# Designing a minibinder for the glycine cleavage system H protein

The target is the glycine cleavage system H protein.

Target sequence: MTKVEDYDMPEELYYHQEHMWAKVEGDKVKVGLSDFSQKLAGEISYIEMPEEGGQVNQDKVVGRYETGKWLGKIYAPVSGEVISINEDAEDDPTLINKDPYGEGWIFEMKMSDSAELANLMKGEKAVEWLKGEIAKHAKEKK

Starting minibinder: DAELIFRIARETLEEMLKRRPEFDEEMKRELLRQFLALAREMVREYVEKHGGDESDEKFARRAVRRYGFKFLMAQVDAHAAAQQ

Backbone model:
């Protein structure tokens, strides 16, 4: 598990600018909140997942989650059709906090345009981006 | 069991509404009444789709949490649209 400062960041994943991760396996994409995002949000009490069979578009809000701190948004990292949701995480959203890259996945989708992956970040680009995000947030932290 | 379902629905939505400053107390009471009126049917529909027993507290909580948060988010969206 690759780490960027105090945050886990697996190298094999793509990362969306709103701190969603995307695990690409062929034309299927599994999506969740990054370790950075869930740590900032705090313990998740409620989650609204996208509709199975529904169409989602890159960068659009497809669901929401609530913590003691705020109402967070779930974004689609690429366009396509939602094929399943993680019902275990719907029942116990703290799975997202405990295991954000494993049992804490949120939904799986079939992507309609793999060219959109070019708009996401991976590898060293993602690491450098997250370092910048951590620094920005540290200035706002109190 | 209807009594179980209504108790879970009231507790759950009241907790969710605590963090919604956009709704005054009169609106919160109205939203609660609306949700409670729907709660029994929502649990029944959930059980029909996913299996289980509506008298089982875990199944009732699962259904209420899922449909309650979706209900509340729809009301948040409607309220935001009305403020434009």
């Amino acid at each position: 598990m690759t780490k960027v400062e105090d945050y886990d960041m697996p190298e094999e994943l793509y990362y969306h600018q709103e701190h969603m991760w995307a695990k690409v396996e062929g034309d299927k994409v599994k999506v969740g909140l990054s370790d950075f995002s869930q740590k900032l949000a705090g313990e998740i009490s409620y989650i609204e997942m996208p509709e199975e069979g529904g169409q989602v578009n890159q960068d659009k809000v497809v669901g929401r989650y609530e913590t003691g701190k705020w109402l967070g948004k779930i974004y689609a990292p690429v366009s396509g059709e939602v094929i399943s949701i993680n019902e275990d995480a719907e029942d116990d959203p703290t799975l997202i906090n405990k295991d954000p890259y494993g049992e804490g996945w949120i939904f799986e989708m079939k992507m309609s345009d793999s060219a959109e992956l070019a708009n996401l970040m991976k590898g060293e680009k993602a690491v450098e981006w997250l370092k910048g995000e951590i620094a920005k947030h540290a200035k706002e932290k109190k | 069991d209807a009594e179980l379902i209504f108790r879970i629905a009231r507790e759950t939505l009241e907790e969710m509404l605590k963090r919604r400053p956009e709704f005054d107390e009169e609106m919160k009471r109205e939203l609660l009444r609306q949700f409670l009126a729907l709660a029994r049917e929502m649990v029944r529909e959930y059980v029909e789709k996913h299996g289980g027993d509506e008298s089982d507290e875990k199944f009732a909580r699962r259904a209420v949490r899922r449909y309650g948060f979706k209900f509340l988010m729809a009301q948040v969206d409607a309220h935001a649209a009305a403020q434009q």

All structures and binding effects here are model predictions, and experiments could show otherwise.

## Helix 3 and the loop after helix 1

The first candidate carries Phe69Tyr, in the binder's helix 3, and is predicted to impair binding relative to the starting design, our initial reference. Phe69 rests against the target's Tyr46, Ile47, Glu48, Arg64, Tyr65 and Glu66. Tyrosine adds only a hydroxyl, yet the candidate cannot be placed reliably on the target. This snug site may have no room for an extra polar group.

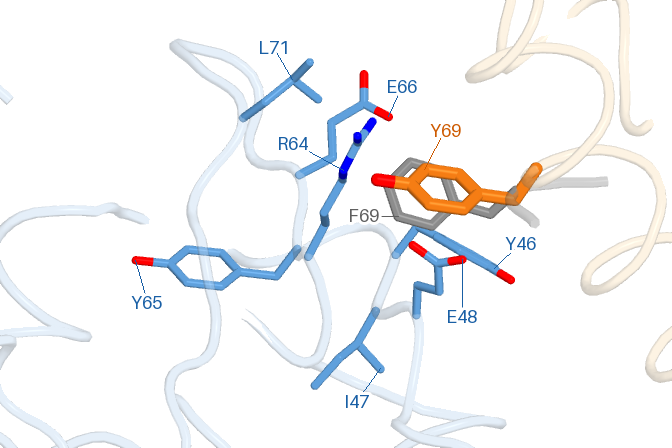
Phe69Tyr near target Tyr46, Glu48 and Arg64, with the old side chain gray, the new one orange and target residues blue. In every panel, a dashed line is a polar contact in that particular model; the text goes by what most predictions agree on, which may be fewer bonds.

Glu15Lys in helix 1, combined with Arg65Gly and Lys70Thr in helix 3, is inferior by the score. In the reference, Glu15 grazes the target's Tyr46, while Arg65 leans on that ring and hydrogen-bonds to the target's Ser45 backbone. Lys70 bonds to the backbone of target Met49 and forms a salt bridge with Glu51. The candidate's position is uncertain. Glycine and threonine probably lack the necessary reach, although no single mutation can be blamed.

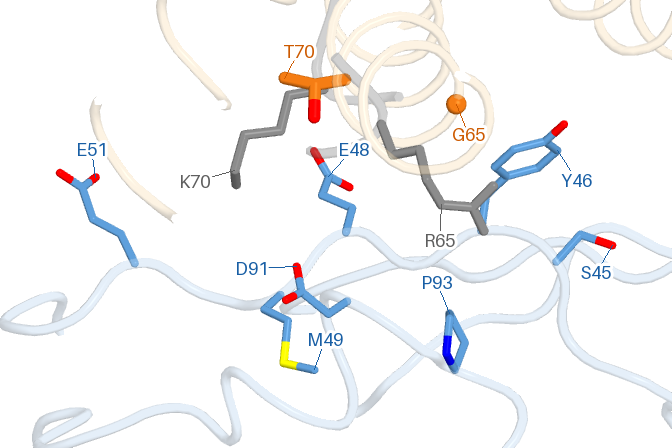
Arg65Gly and Lys70Thr near target Ser45, Tyr46, Met49 and Glu51.

For Arg20Pro, in the loop after helix 1, the predicted effect is negative. Arg20 forms a salt bridge with the target's Glu66. Proline removes the charge and constrains the backbone, and either could explain why no dependable binding arrangement emerges.

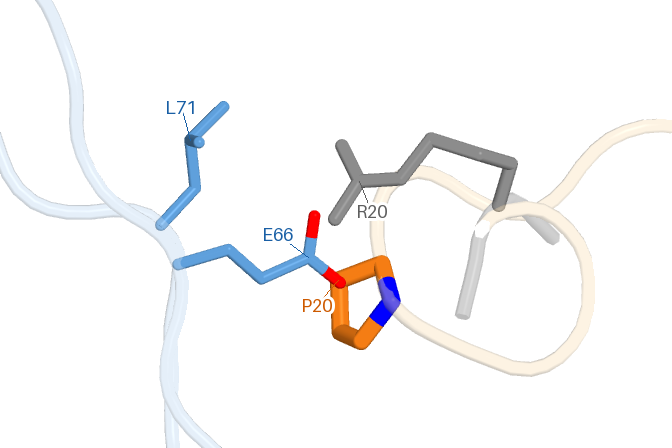
Arg20Pro, overlaid on the reference pose, near target Glu66 and Leu71.

## Around the target's Glu87 and Glu66

His50Lys, in helix 2, is predicted to improve binding. Histidine hydrogen-bonds to the target's Glu87, whereas lysine forms salt bridges with both Glu87 and Asp91. A flexible, reliably positive side chain appears to suit this acidic target helix. The candidate becomes the reference.

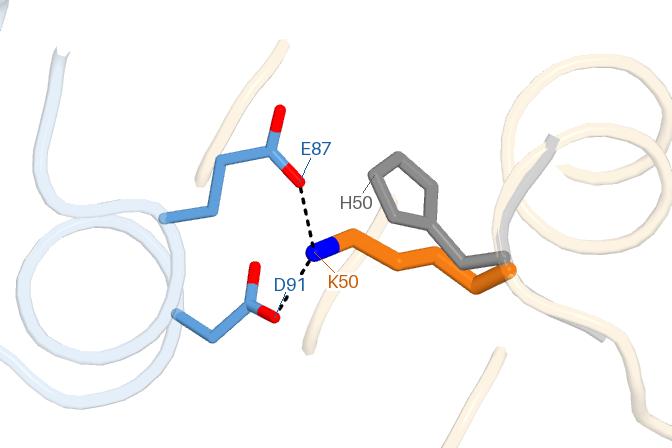
His50Lys beside target Glu87 and Asp91, with the old binder overlaid on the new pose.

With Arg19Tyr in helix 1 and Arg66Ile and Phe69Ala in helix 3, predicted binding is greatly reduced. Arg19 lies against the target's Glu66, pairs with its charge and hydrogen-bonds to the Thr67 backbone. The binder's Arg66 similarly touches and pairs with target Glu90. The candidate gives up both charges along with the Phe69 ring, and has no trustworthy placement. The cost of each loss cannot be separated.

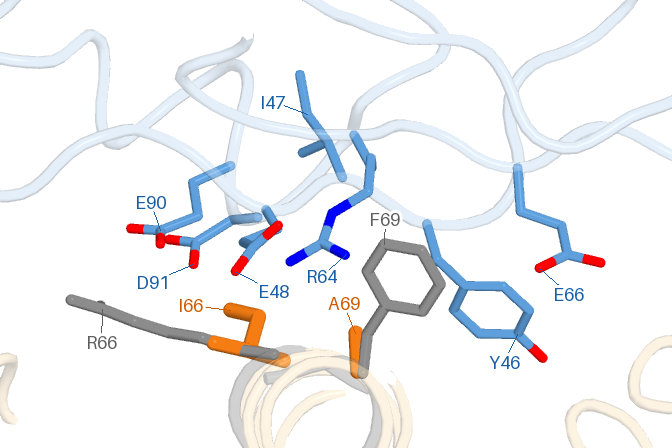
Phe69Ala and Arg66Ile, overlaid on the reference pose, near target Tyr46, Glu48 and Glu90.

Arg20Glu is predicted to be very harmful. It puts a negative charge in the loop where arginine paired with the target's Glu66, and the modelled complex becomes unreliable. Repulsion is a likely contributor. Together with the proline result, this suggests that the salt bridge matters.

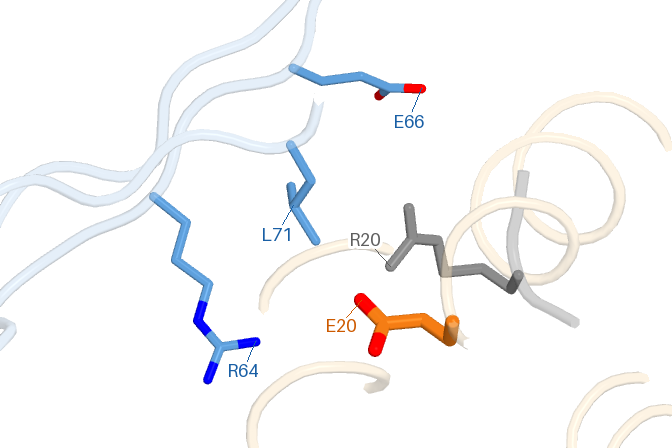
Arg20Glu near target Arg64, Glu66 and Leu71.

Arg19Leu leaves predicted binding essentially unchanged. Leucine still rests on the target's Glu66, but loses arginine's salt bridge and its hydrogen bond to the Thr67 backbone. Nonpolar contact therefore seems sufficient at this helix 1 position. With no clear gain, the reference keeps Arg19.

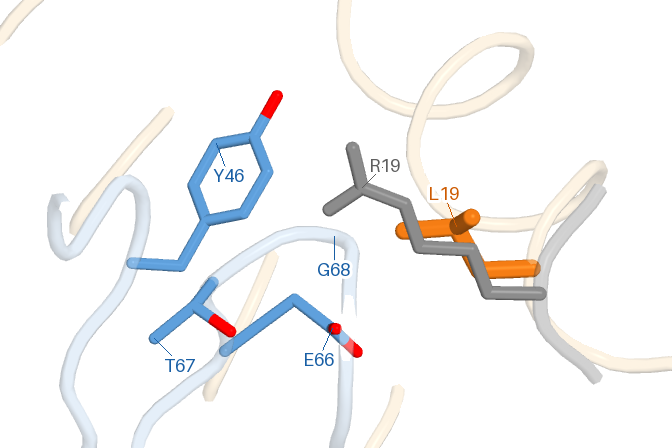
Arg19Leu near target Glu66, Thr67 and Gly68.

The next candidate combines Arg19Leu with Phe6Glu in helix 1 and Leu72Val in helix 3, and is superior by the score. Leu19 again gives up arginine's polar bonds, now touching the target's Gly68 as well as Glu66. The binder's Arg66 also gains a salt bridge to target Glu87. Positions 6 and 72 have no persistent target contact before or after. Since Arg19Leu alone is neutral, they may act indirectly, perhaps by adjusting how the helices sit. All three mutations enter the reference.

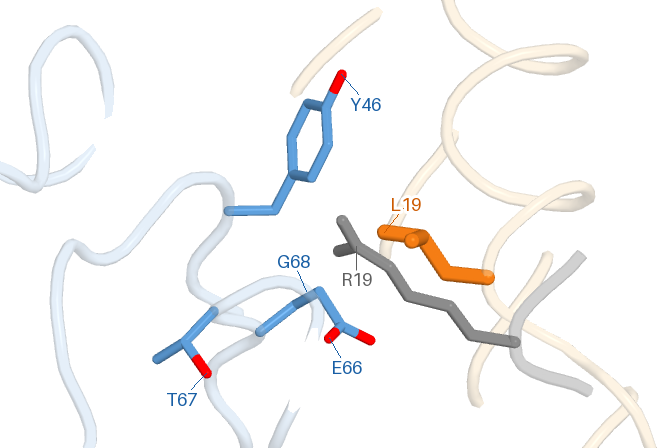
Arg19Leu in the combined candidate, near target Glu66, Thr67 and Gly68.

## Across the helical face

The predicted effect of Arg20Tyr in the loop, together with Arg65Ile and Asp77Glu in helix 3, is strongly negative. Tyrosine cannot replace the Arg20 salt bridge to target Glu66, and isoleucine cannot donate the Arg65 side-chain hydrogen bond to target Ser45. Glutamate keeps the charge with which Asp77 engages target Arg64, but extends it farther. With the candidate's placement in doubt, these remain possible causes only.

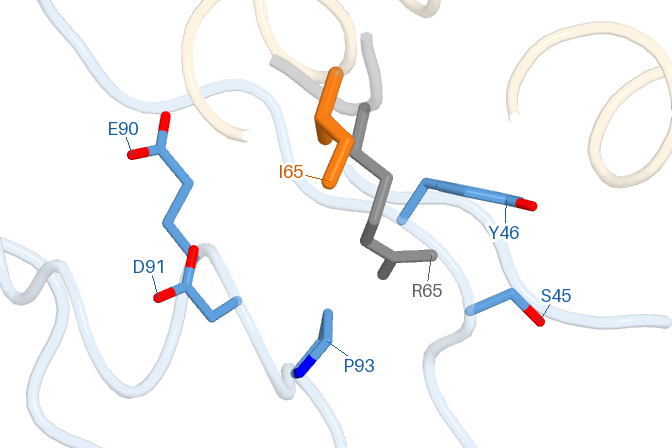
Arg65Ile near target Ser45, Tyr46 and Asp91.

Leu19Ile, Lys50Arg and Arg62Lys, one in each helix, are together predicted to impair binding severely, although each looks conservative. Ile19 only skims the target's Glu66 and no longer reaches Gly68. Lys62 still touches target Asp91 but lacks arginine's salt bridge. Arg50 extends the pairing with target Glu87 to Glu90 and Asp91, and the binder's Tyr46 gains a hydrogen bond to Asp91.

Meanwhile, the binder's Glu15 stops resting on target Tyr46, and its Arg66 loses target Glu87. Extra salt bridges at one position evidently do not guarantee a better interface overall.

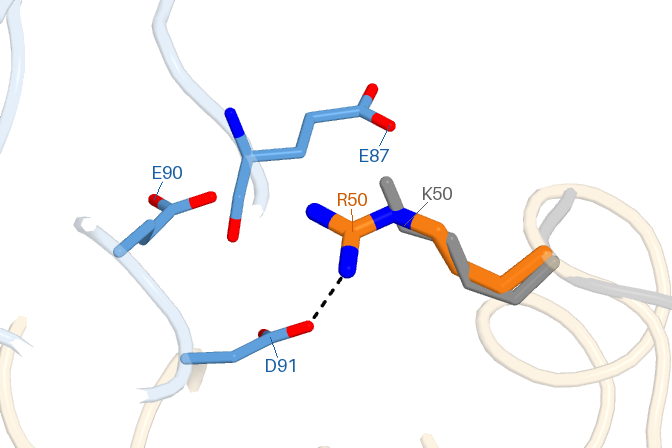
Lys50Arg among target Glu87, Glu90 and Asp91, with the old binder overlaid on the new pose.

Leu19Glu is far inferior by the score. Where leucine touched the target's Glu66 and Gly68, glutamate makes no lasting contact. The binder's Glu15 also loses its hold on target Tyr46, and Phe69 loses target Tyr65. New salt bridges from binder Arg62 to target Glu87 and from Lys70 to target Glu48 do not compensate. Position 19 accepts arginine or leucine, so the likely problem is a negative charge beside the target's Glu66.

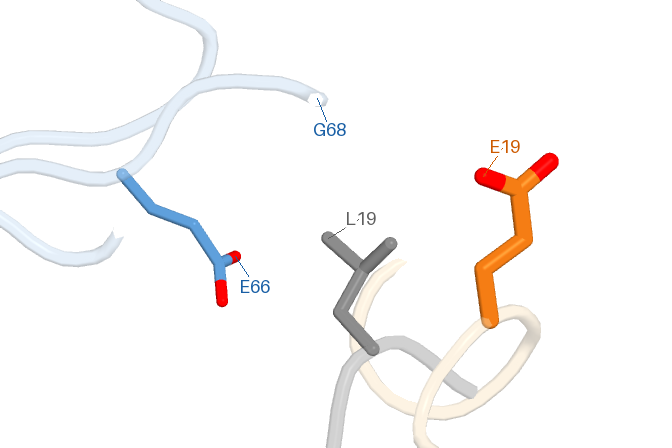
Leu19Glu near target Glu66 and Gly68.

Glu48Arg, in the binder's helix 2, is predicted to be harmful. Neither side chain makes steady contact with the target. Elsewhere, the binder's Tyr46 gains a hydrogen bond to target Asp91, but Arg62 and Arg66 lose their salt bridges to Asp91 and Glu87, and Glu15 no longer leans on target Tyr46. The contacts do not reveal how the mutation causes these shifts.

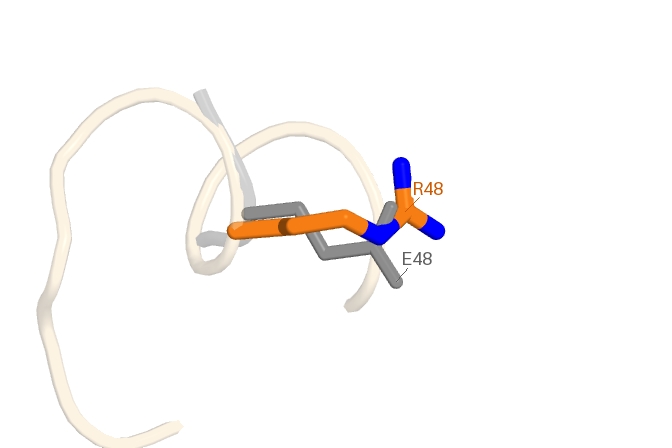
Glu48Arg, with the old binder overlaid on the new pose and no target residue near enough to draw.

Predicted binding is sharply reduced by Glu15His in helix 1, Arg20Leu in the loop and Lys70Glu in helix 3. In the reference, Glu15 touches and hydrogen-bonds to target Tyr46, while Arg20 and Lys70 pair with target Glu66 and Glu51. The candidate finds no convincing orientation. Removing one positive charge and reversing another plausibly suits this acidic surface poorly, though the mutations are not tested separately.

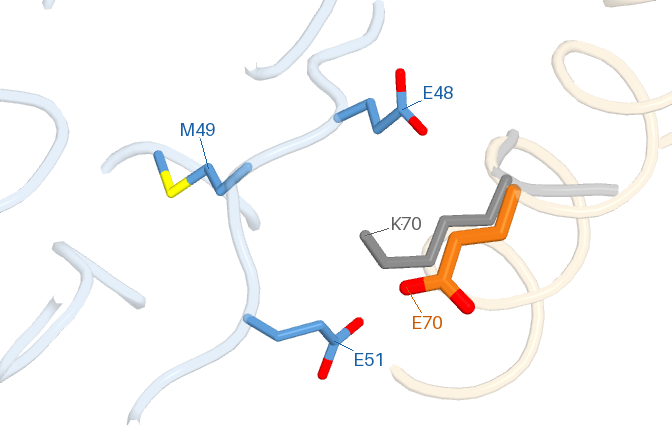
Lys70Glu, overlaid on the reference pose, near target Glu48, Met49 and Glu51.

## The acidic target helix and the neighbouring strands

Arg40Glu and Met42Leu in helix 2, together with Arg62His in helix 3, are predicted to be helpful. Positions 40 and 42 have no steady target contact in either design. Arg62 touches and pairs with the target's Asp91, whereas His62 lies against Glu87, Glu90 and Asp91 and hydrogen-bonds to Glu90. The compact ring may fit this helix better, but the gain belongs to the set as a whole. This candidate becomes the reference.

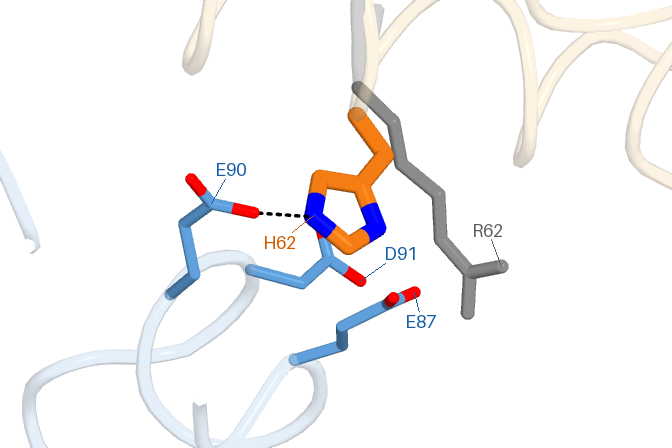
Arg62His beside target Glu87, Glu90 and Asp91.

Lys50Arg in helix 2, with Lys70Phe and Asp77Lys in helix 3, has a strongly negative predicted effect. Arg50 retains the charge that pairs with target Glu87. Phe70, however, cannot reproduce lysine's bonds to target Met49 and Glu51, and Lys77 turns a partner of target Arg64 into a like charge. These helix 3 changes may be why no reliable complex is modelled, though arginine's share is unknown.

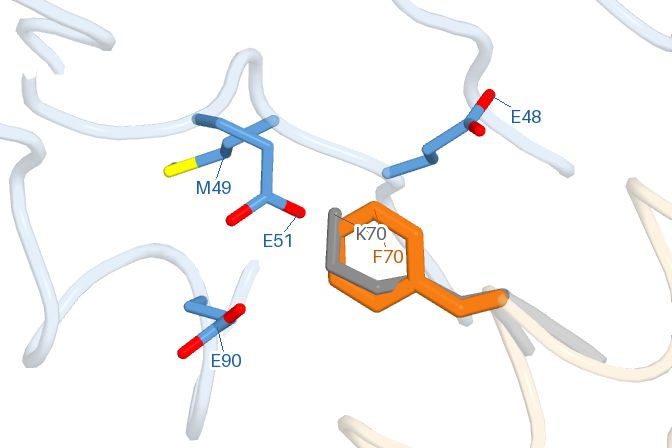
Lys70Phe, overlaid on the reference pose, near target Glu48, Met49 and Glu51.

Glu15Phe, in helix 1, is predicted to impair binding. Phenylalanine still lies against the target's Tyr46 but cannot form glutamate's hydrogen bond to it. Contact between the rings apparently fails to repay the lost polar interaction.

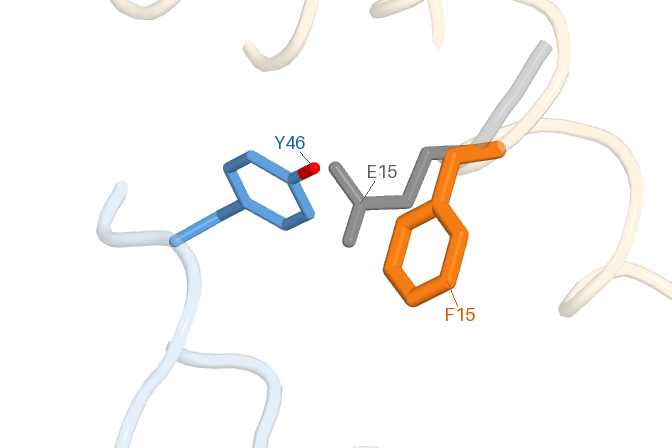
Glu15Phe beside target Tyr46.

With Met73Asn in helix 3, predicted binding is much reduced. Methionine spans the target's Glu48, Arg64 and Leu71. The shorter asparagine keeps Glu48 and Arg64 and adds a hydrogen bond to Glu48, but loses Leu71. The binder also seems to shift: Leu19 now meets target Lys69 and Leu71, and Arg20 meets Leu71, while His62 loses target Glu87, Asp91 and its hydrogen bond to Glu90. Methionine's long nonpolar chain probably helps seat the whole helix.

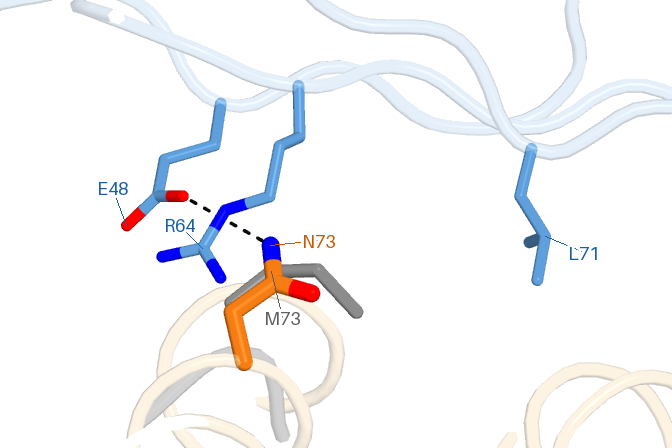
Met73Asn among target Glu48, Arg64 and Leu71.

Lys50Asp, in helix 2, is predicted to be highly harmful. The salt bridge to target Glu87 disappears, and aspartate finds no stable partner. The binder's Arg66 also loses Glu87, and Arg65 loses a hydrogen bond to the target's Asp91 backbone. The order of lysine over histidine over aspartate suggests that this acidic patch favors positive charge.

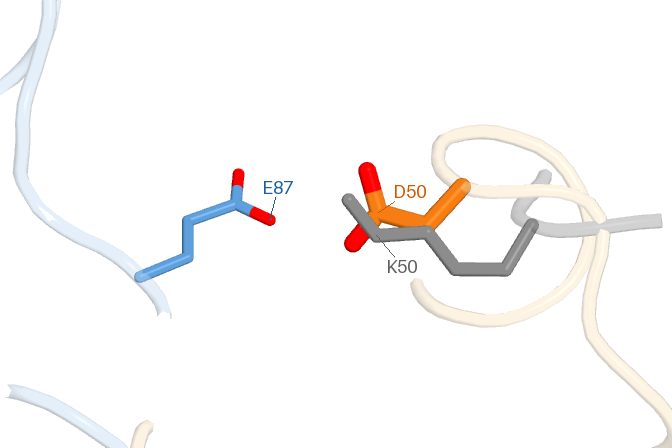
Lys50Asp near target Glu87.

## The whole interface

The best design carries Phe6Glu, Arg19Leu, Arg40Glu, Met42Leu, His50Lys, Arg62His and Leu72Val. It is far superior to the starting design by the score, and its interface is modelled with confidence.

Final sequence: DAELIERIARETLEEMLKLRPEFDEEMKRELLRQFLALAEELVREYVEKKGGDESDEKFARHAVRRYGFKFVMAQVDAHAAAQQ

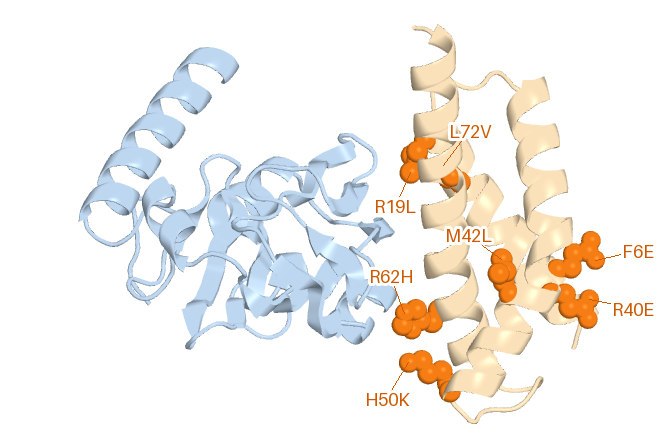
The final complex, with the target pale blue, the binder pale orange and side chains that differ from the start as orange spheres.

The predictions favor a closely fitted nonpolar centre, with the binder's Phe69 against the target strands around Tyr46 and Tyr65, and Met73 reaching target Leu71. Beside it, binder Met16 and Arg65 rest on target Tyr46, Glu15 hydrogen-bonds to it, and Leu19 covers target Glu66 and Gly68.

Around this centre, the predictions favor complementary charges. The clearest cases are binder Arg20 opposite target Glu66 and Lys50 opposite Glu87. The design also pairs Arg66 with target Glu87 and Glu90, Lys70 with Glu51, and Asp77 with Arg64, and sets His62 against the acidic helix, although these positions are varied only in combinations.

The changes to avoid, according to the predictions, are acidic side chains at binder positions 19, 20 and 50, proline at 20, an added hydroxyl at 69, a short polar residue at 73, and a ring that cannot hydrogen-bond at 15.